# Refining an antibody against a helix-turn-helix protein

The target is a helix-turn-helix domain-containing protein, and the sequence here may be one domain of it. The site spans helices, strands and loops, mixing positively charged side chains with hydrophobic ones.

Target sequence: MARINLDSNDYLGAKEAAVIWGKNEAYVRNSIRQSPKKWPKGSYRLFDNRQIVVTVEGMESATGEPDPRKNKTAAN

The binder is an antibody Fv with a heavy and a light chain, each numbered sequentially from its first residue.

Starting design: VH: EVKLQESGGGLVQPGGSMKLSCVASGFTFSENWMSWVRQSPEKGLEWVAEILMFYNDYATHYAESVKGKFIISRDDSKSRLYLQMNSLRAEDTGIYYCVLSDPNSPTMEYWGQGTSVTVSS VL: DIQLTQSPAFMAASPGEKVTITCSVSSSINSLYLHWYQQKSETSPKPWIYGASKLQSGVPVRFSGSGSGTSYSLTISSMEAEDAATYYCQQDSSDVYTFGGGTKLEIK

Here is the predicted structure of the unmutated complex.
């Protein structure tokens, strides 16, 4: 069972995470189903096989791309 | 409380076959990845095989040393994990642990007590 | 296959001594995939440190982990008798998991 720190800004719902990284809304679910090894253990949690929470570290590992919210001020 | 209990080990001749079983309780078996890990004095801990859950189409992965010889399987309706071991050789001797790998967990969190397998003539 | 090489294979430490155990990885991995297990005689291994540096619940704070890429370590800041055990590093960055050969740590 993964641990969730409710005081952390590092947790995202699957749809929200996909949108932040510029992926389609099903990206996270499909990635975890088909390529779960791209997601370090503890970087996501499945609730009833329908709802998914991920960490920022999980998204960065699975996508190979840094958190886009950290790069907005440096986009120039 | 998570409990994992292995059985089916024992003495077997080289070239023989053996099937290990693990009964699990205290968690939703069908929502977890399961593995077998073995241990010997010569090689220490050695991961053997894993089987993922229904969400991952029950994908299986094997250590190179056992590919083609061992078959991991599960029966979610009975909360059981299995390891069919064929063409056994002396280097397969060891303690075989049933291990739970929750896909949401950072590690192999729960290990059974192990069942002893001895391959000797 | 990703190989893990632990050093030393065996060591003994006096109470209060600082202990460092290393794990070298044959190719660079994300530190989130590097874990440590403690195994005492006649028992199964227990998770100890995960993601290179995070302590499992109940692990004394005298333990710490560090490292990145190909080089990782487990440190005990002040050795206690109960820390005598075999420690294994393990990686799960691919479909094939591997363990280090173990470091047997004894108390002097």
């Amino acid at each position: 069972m993964a641990r969730i720190n409710l005081d952390s800004n590092d947790y995202l719902g699957a749809k929200e995470a996909a949108v932040i990284w510029g992926k389609n809304e099903a990206y996270v679910r499909n990635s975890i189903r088909q390529s779960p090894k791209k997601w370090p253990k503890g970087s996501y949690r499945l609730f009833d096989n329908r709802q998914i929470v991920v960490t920022v570290e999980g998204m960065e590992s699975a996508t190979g791309e840094p958190d886009p919210r950290k790069n907005k001020t440096a986009a120039n | 409380e998570v409990k994992l209990q292995e059985s089916g080990g024992g003495l077997v001749q080289p070239g023989g076959s053996m099937k290990l079983s693990c009964v699990a309780s205290g968690f939703t078996f069908s929502e977890n990845w399961m593995s077998w890990v073995r241990q010997s004095p010569e090689k220490g801990l050695e991961w053997v095989a894993e089987i993922l859950m229904f969400y991952n189409d029950y994908a299986t992965h094997y250590a190179e040393s056992v590919k083609g010889k061992f078959i991991i399987s599960r029966d979610d309706s009975k909360s059981r994990l299995y390891l069919q071991m064929n063409s056994l050789r002396a280097e397969d001797t060891g303690i075989y642990y049933c291990v739970l790998s929750d896909p949401n967990s950072p590690t192999m969190e729960y290990w059974g007590q192990g069942t002893s397998v001895t391959v000797s003539s | 296959d990703i190989q893990l090489t632990q050093s030393p294979a065996f060591m003994a430490a006096s109470p209060g001594e600082k202990v460092t155990i290393t794990c070298s990885v044959s190719s660079s991995i994300n530190s989130l995939y590097l874990h440590w297990y403690q195994q005492k005689s006649e028992t199964s291994p227990k998770p100890w440190i995960y993601g290179a540096s995070k302590l499992q619940s109940g692990v004394p704070v005298r333990f710490s982990g560090s490292g990145s890429g190909t080089s990782y370590s487990l440190t005990i800041s002040s050795m206690e008798a109960e820390d005598a055990a075999t420690y294994y590093c393990q990686q799960d960055s691919s479909d094939v998991y591997t363990f280090g050969g173990g470091t047997k740590l004894e108390i002097k």

All structures and outcomes here are model predictions, untested in the lab. Binder residues are labelled heavy or light, and each variant is built on, and compared with, the best design so far.

## 1. Light position 57

The substitution is S to G at light position 57, in CDR-L2, where the serine makes no lasting contact with the target. Would skipping this variant mean missing a better binder?

Prediction: No, it binds about the same.

Glycine also stays clear of the target, which probably explains the indifference. The starting design stays.

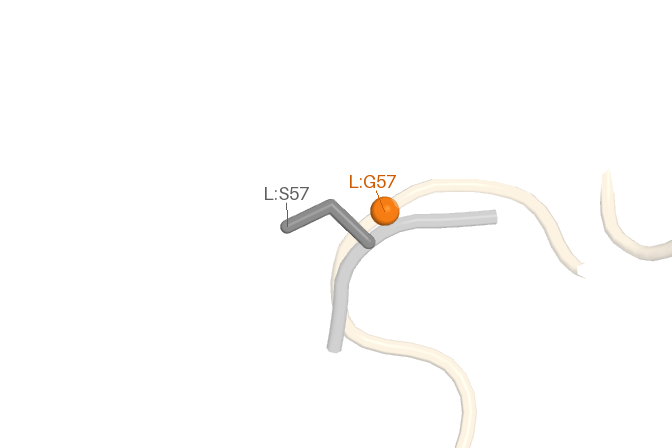
Light S57G, old binder overlaid on the new pose, has no target residue near enough to draw; close-ups show old side chains in gray, new in orange and target residues in blue. Here and below, any dashes link polar atoms that lie close in one sampled model; the text counts only contacts that most of the models share.

## 2. Heavy position 56

Here the change is N to E at heavy position 56, in CDR-H2. The asparagine hydrogen-bonds to the backbone of target I32 and R33. How does the variant fare?

Prediction: It fares worse.

No reliable binding pose emerges. Glutamate cannot donate a hydrogen bond, so it may be a poor partner for backbone carbonyls. Asparagine stays.

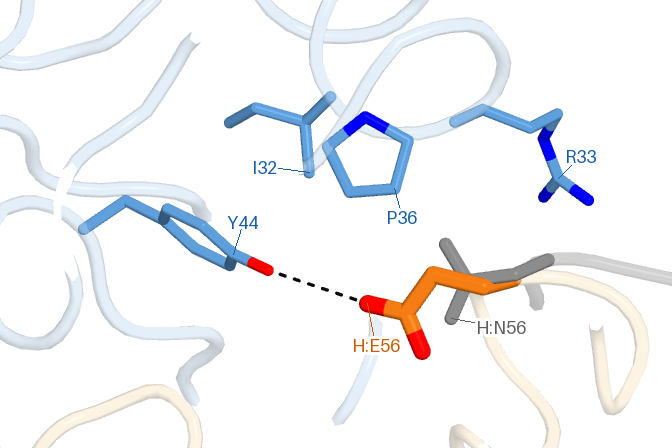
Heavy N56E with target I32, R33, P36 and Y44.

## 3. Heavy 55 and light 92

This variant pairs Y to H at heavy position 55 with D to N at light position 92. The CDR-H2 tyrosine rests against target I32, R33 and L46, with a backbone hydrogen bond to R33. The CDR-L3 aspartate forms a salt bridge with target K41. Is affinity enhanced?

Prediction: No, it is diminished.

The pose becomes uncertain. A smaller, more polar ring or the missing charge could be responsible. Neither substitution is kept.

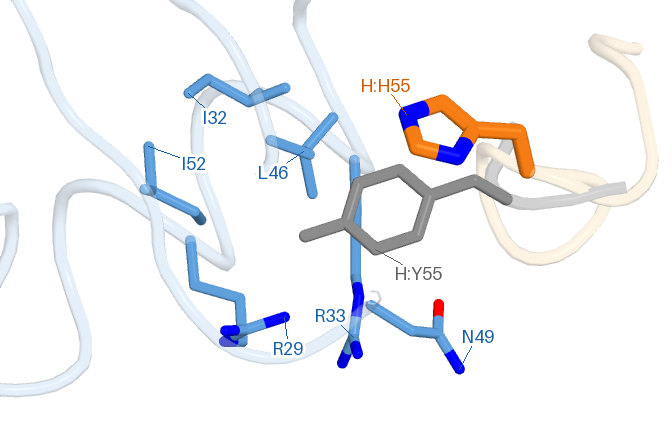
Heavy Y55H with target I32, R33 and L46.

## 4. Heavy position 55

Next is Y to G at heavy position 55, removing the ring that lies against target I32, R33 and L46. Is the binder weaker or stronger?

Prediction: Weaker.

The model cannot place it with confidence. Glycine leaves no side chain to cover the hydrophobic patch and may also loosen the loop. Tyrosine stays.

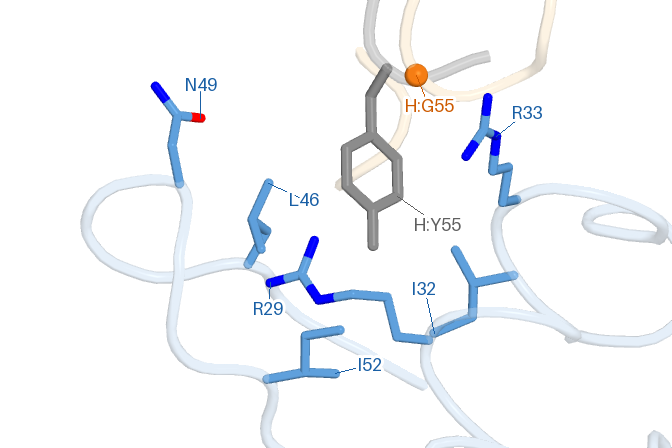
Heavy Y55G with target I32, R33 and L46.

## 5. Heavy 101, 104 and 107

CDR-H3 takes S to N at position 101, N to D at position 104 and T to R at position 107. Heavy N104 leans on target R45, while the other two only graze target K41. Would these substitutions disrupt binding?

Prediction: Yes, binding is disrupted.

There is no dependable pose to inspect. An arginine near target K41 might be repelled, but the effects cannot be separated. All are discarded.

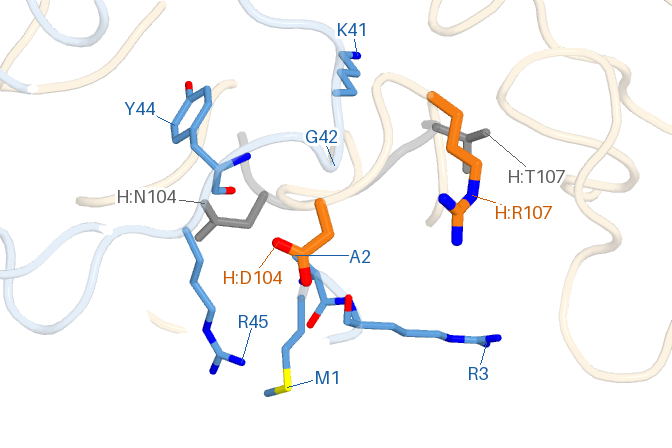
Heavy N104D and T107R, overlaid on the earlier design's pose, with target K41, G42, Y44 and R45.

## 6. Heavy 102 and 105, light 57

This variant combines D to F at heavy position 102, S to W at heavy position 105 and S to T at light position 57. Only heavy S105 reaches the target, brushing A2, K41 and G42. Does binding stay intact?

Prediction: No, it is impaired.

The pose is unresolved, and the sparse original contacts do not explain why. The bulky rings might crowd or reshape CDR-H3. Nothing carries forward.

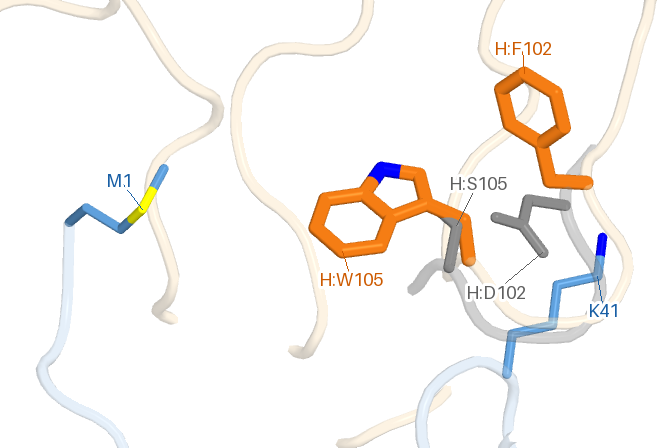
Heavy S105W and D102F with target M1 and K41.

## 7. Heavy position 55

Now the tyrosine against target I32, R33 and L46 changes, Y to R at heavy position 55. Would passing on this variant cost us a better binder?

Prediction: No, binding declines.

No convincing pose is found. Arginine plausibly suffers by putting a positive charge beside target R33 and covering the hydrophobic residues poorly. It is dropped.

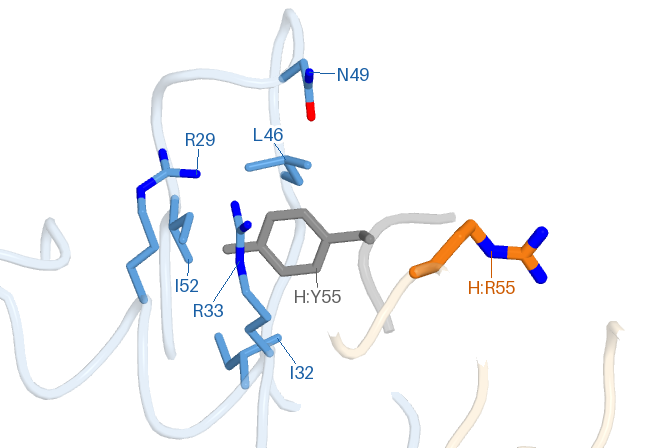
Heavy Y55R with target R29, I32, R33 and L46.

## 8. Heavy 55 and 56, light 33

The substitutions are Y to T at heavy position 55, N to R at heavy position 56 and Y to V at light position 33. The heavy pair engages target I32 and R33. Light Y33, in CDR-L1, lies against target W39 and P40 and hydrogen-bonds to S61 and the backbone of K37 and K38. How does this variant compare?

Prediction: It does worse.

The model settles on no clear arrangement. Two contacting rings disappear together, so no single substitution can be blamed, and none is kept.

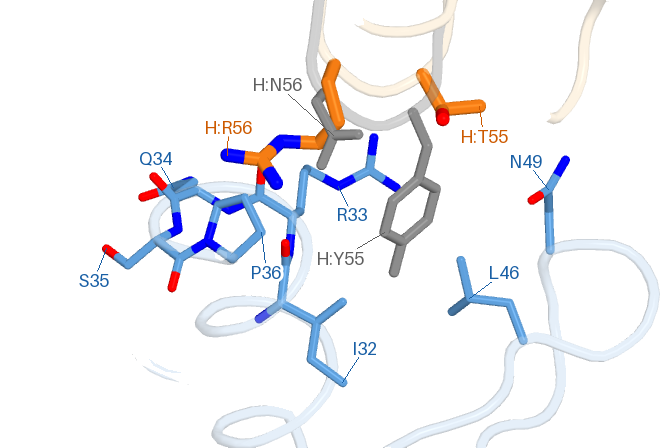
Heavy N56R and Y55T, overlaid on the earlier design's pose, with target I32, R33, P36 and L46.

## 9. Light position 33

Y to V at light position 33 now comes alone, replacing the tyrosine that touches target K37 through P40 and S61. Does affinity rise?

Prediction: No, it falls.

This change is enough to leave the pose in doubt. Valine is short and its side chain cannot hydrogen-bond, so it probably misses the target's backbone. Tyrosine stays.

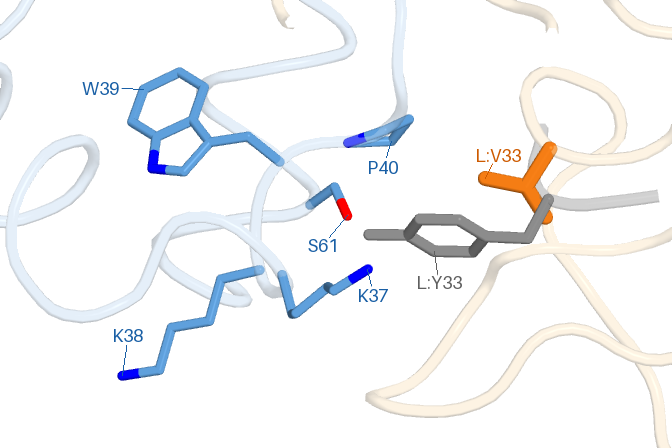
Light Y33V with target K37, K38, W39, P40 and S61.

## 10. Heavy 55 and light 95

Y to E at heavy position 55 comes with D to N at light position 95. The tyrosine covers target I32, R33 and L46, while the CDR-L3 aspartate just skims target K37. Weaker or stronger?

Prediction: Weaker.

No trustworthy pose results. Glutamate could pair with target R33 but seems ill suited to I32 and L46, and losing the light-chain charge may also matter. Both are dropped.

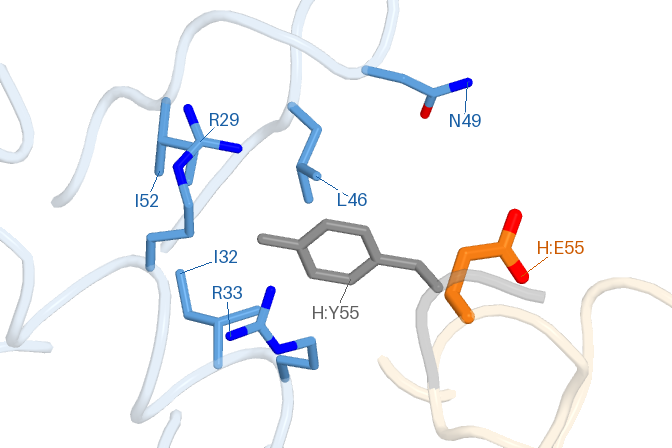
Heavy Y55E with target R29, I32, R33 and L46.

## 11. Light position 95

The substitution is D to W at light position 95, where the aspartate has only a glancing contact with target K37. Would it disturb binding?

Prediction: Yes, binding suffers.

The binder's placement becomes unclear. So faint a contact hardly explains this, though a negative charge near the lysine may help, or tryptophan may not fit. Aspartate stays.

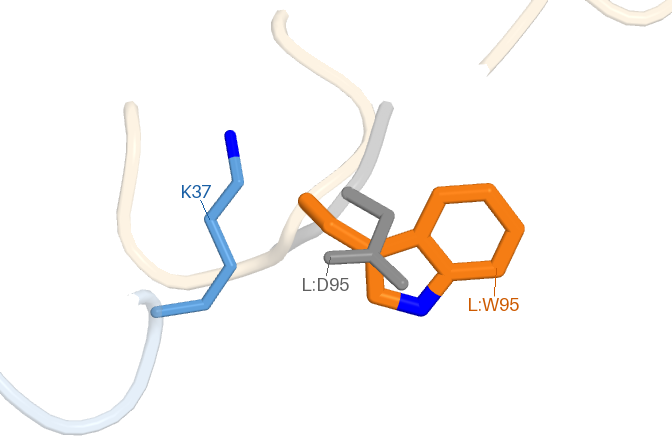
Light D95W, overlaid on the earlier design's pose, with target K37.

## 12. Heavy 56, light 33 and 97

This variant has N to V at heavy position 56, Y to I at light position 33 and Y to Q at light position 97. The first two originals hydrogen-bond to the target's backbone, and light Y97, in CDR-L3, to target K37. Is binding preserved?

Prediction: No, it is impaired.

The pose cannot be pinned down. Valine and isoleucine side chains cannot replace those hydrogen bonds, a possible but unisolated cause. The starting design remains.

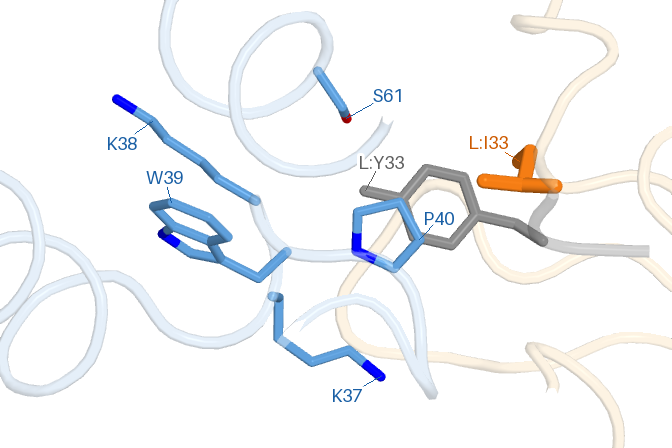
Light Y33I with target K37, K38, W39, P40 and S61.

## 13. Heavy position 55

Y to F at heavy position 55 removes the hydroxyl from the ring against target I32, R33 and L46. Would leaving this variant out mean missing a better binder?

Prediction: Yes, it binds better.

Phenylalanine keeps those contacts and the backbone hydrogen bond to R33, and also reaches target R29. Elsewhere, heavy P106 now meets target K41. Given the earlier substitutions here, the patch seems to favor a nonpolar aromatic ring. This becomes the best design so far.

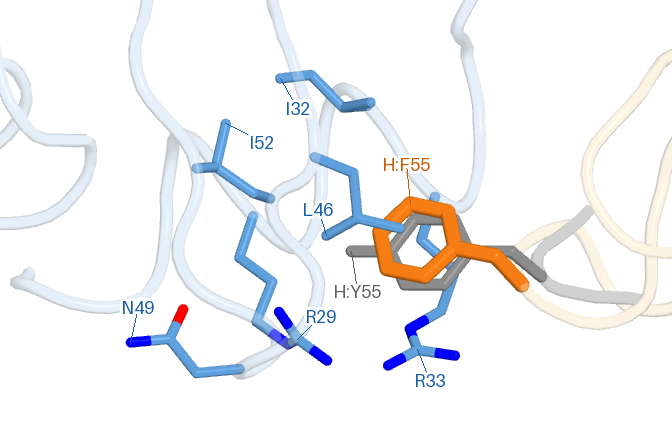
Heavy Y55F with target R29, I32, R33 and L46.

## 14. Heavy 56, light 33 and 97

The substitutions are N to W at heavy position 56, Y to H at light position 33 and Y to E at light position 97. Going in, heavy N56 bonds to the backbone of target I32 and R33. Light Y33 rests on target P40 and bonds to S61 and the K38 backbone, while light Y97 touches and hydrogen-bonds to target K37. How does the variant fare?

Prediction: It fares better.

Heavy W56 keeps the I32 backbone bond and spreads across target R33, P36, Y44 and L46. Light H33 stays on P40 and bonds to the K37 backbone instead of K38 and S61. Light E97 forms a salt bridge with K37.

Elsewhere, heavy W33 and S101 gain contact with target K41, and heavy P103 bonds backbone to backbone with G42, while heavy F55 loses R29 and I32.

Tryptophan and histidine offer both a ring and a hydrogen-bond donor, which may be why they fit. The credit is shared, and all three substitutions carry forward.

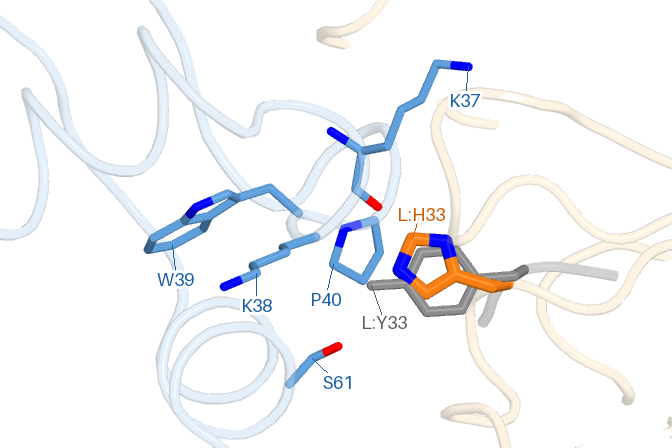
Light Y33H with target K37, K38, W39, P40 and S61.

## 15. Heavy 102 and 104

CDR-H3 takes D to S at position 102 and N to F at position 104. The aspartate now grazes target K41, and the asparagine leans on target R45. Is affinity enhanced?

Prediction: Yes, it is enhanced.

Heavy S102 still only grazes K41, while heavy F104 lies along the target strand at Y44, R45 and L46. That broader packing is the likelier cause, though neither substitution is tried alone. Both are kept.

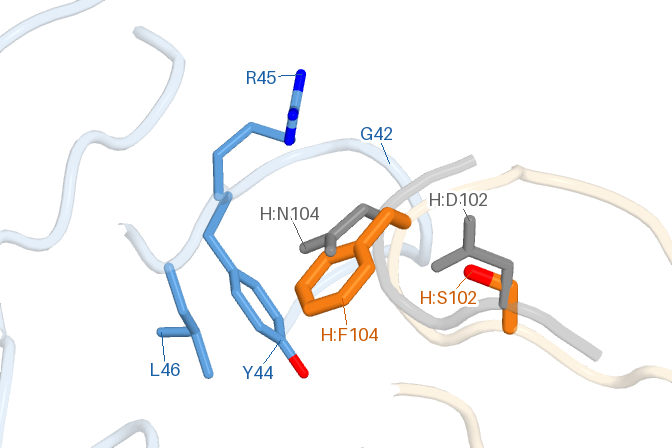
Heavy N104F and D102S with target G42, Y44, R45 and L46.

## What this target wants

The best design overall carries heavy F55, W56, S102 and F104 with light H33 and E97. It is predicted to bind far better than the start, with moderate confidence in the modelled interface.

Final design: VH: EVKLQESGGGLVQPGGSMKLSCVASGFTFSENWMSWVRQSPEKGLEWVAEILMFFWDYATHYAESVKGKFIISRDDSKSRLYLQMNSLRAEDTGIYYCVLSSPFSPTMEYWGQGTSVTVSS VL: DIQLTQSPAFMAASPGEKVTITCSVSSSINSLHLHWYQQKSETSPKPWIYGASKLQSGVPVRFSGSGSGTSYSLTISSMEAEDAATYYCQQDSSDVETFGGGTKLEIK

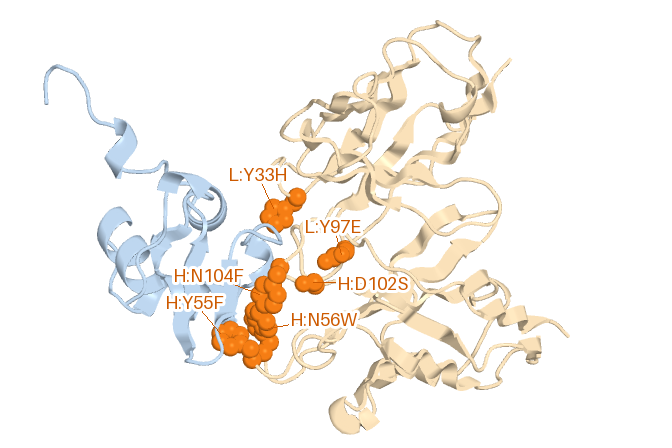
The final complex, with the target pale blue, the binder pale orange and side chains that differ from the start as orange spheres.

The predictions favor aromatic rings over target R33, P36, Y44, R45 and L46: phenylalanine at heavy 55 and 104, and tryptophan at heavy 56. Only the gain at heavy 55 is isolated. Heavy W33 adds packing on target P36, K37 and K41, while target P40 is covered by light L32 and a polar ring at light 33.

They also favor complementary charges. Heavy E50 and light E97 pair with target K37, light E97 also with K41, and light K54 with target E57. Heavy E31 sits near the like-charged target D48, a possible weak point that no variant probes.

The predictions argue against glycine or arginine at heavy 55, glutamate at heavy 56, valine at light 33 and tryptophan at light 95, each worse on its own. Overall, they favor broad rings on the hydrophobic patches, hydrogen bonds to the exposed backbone and acidic partners for target K37 and K41.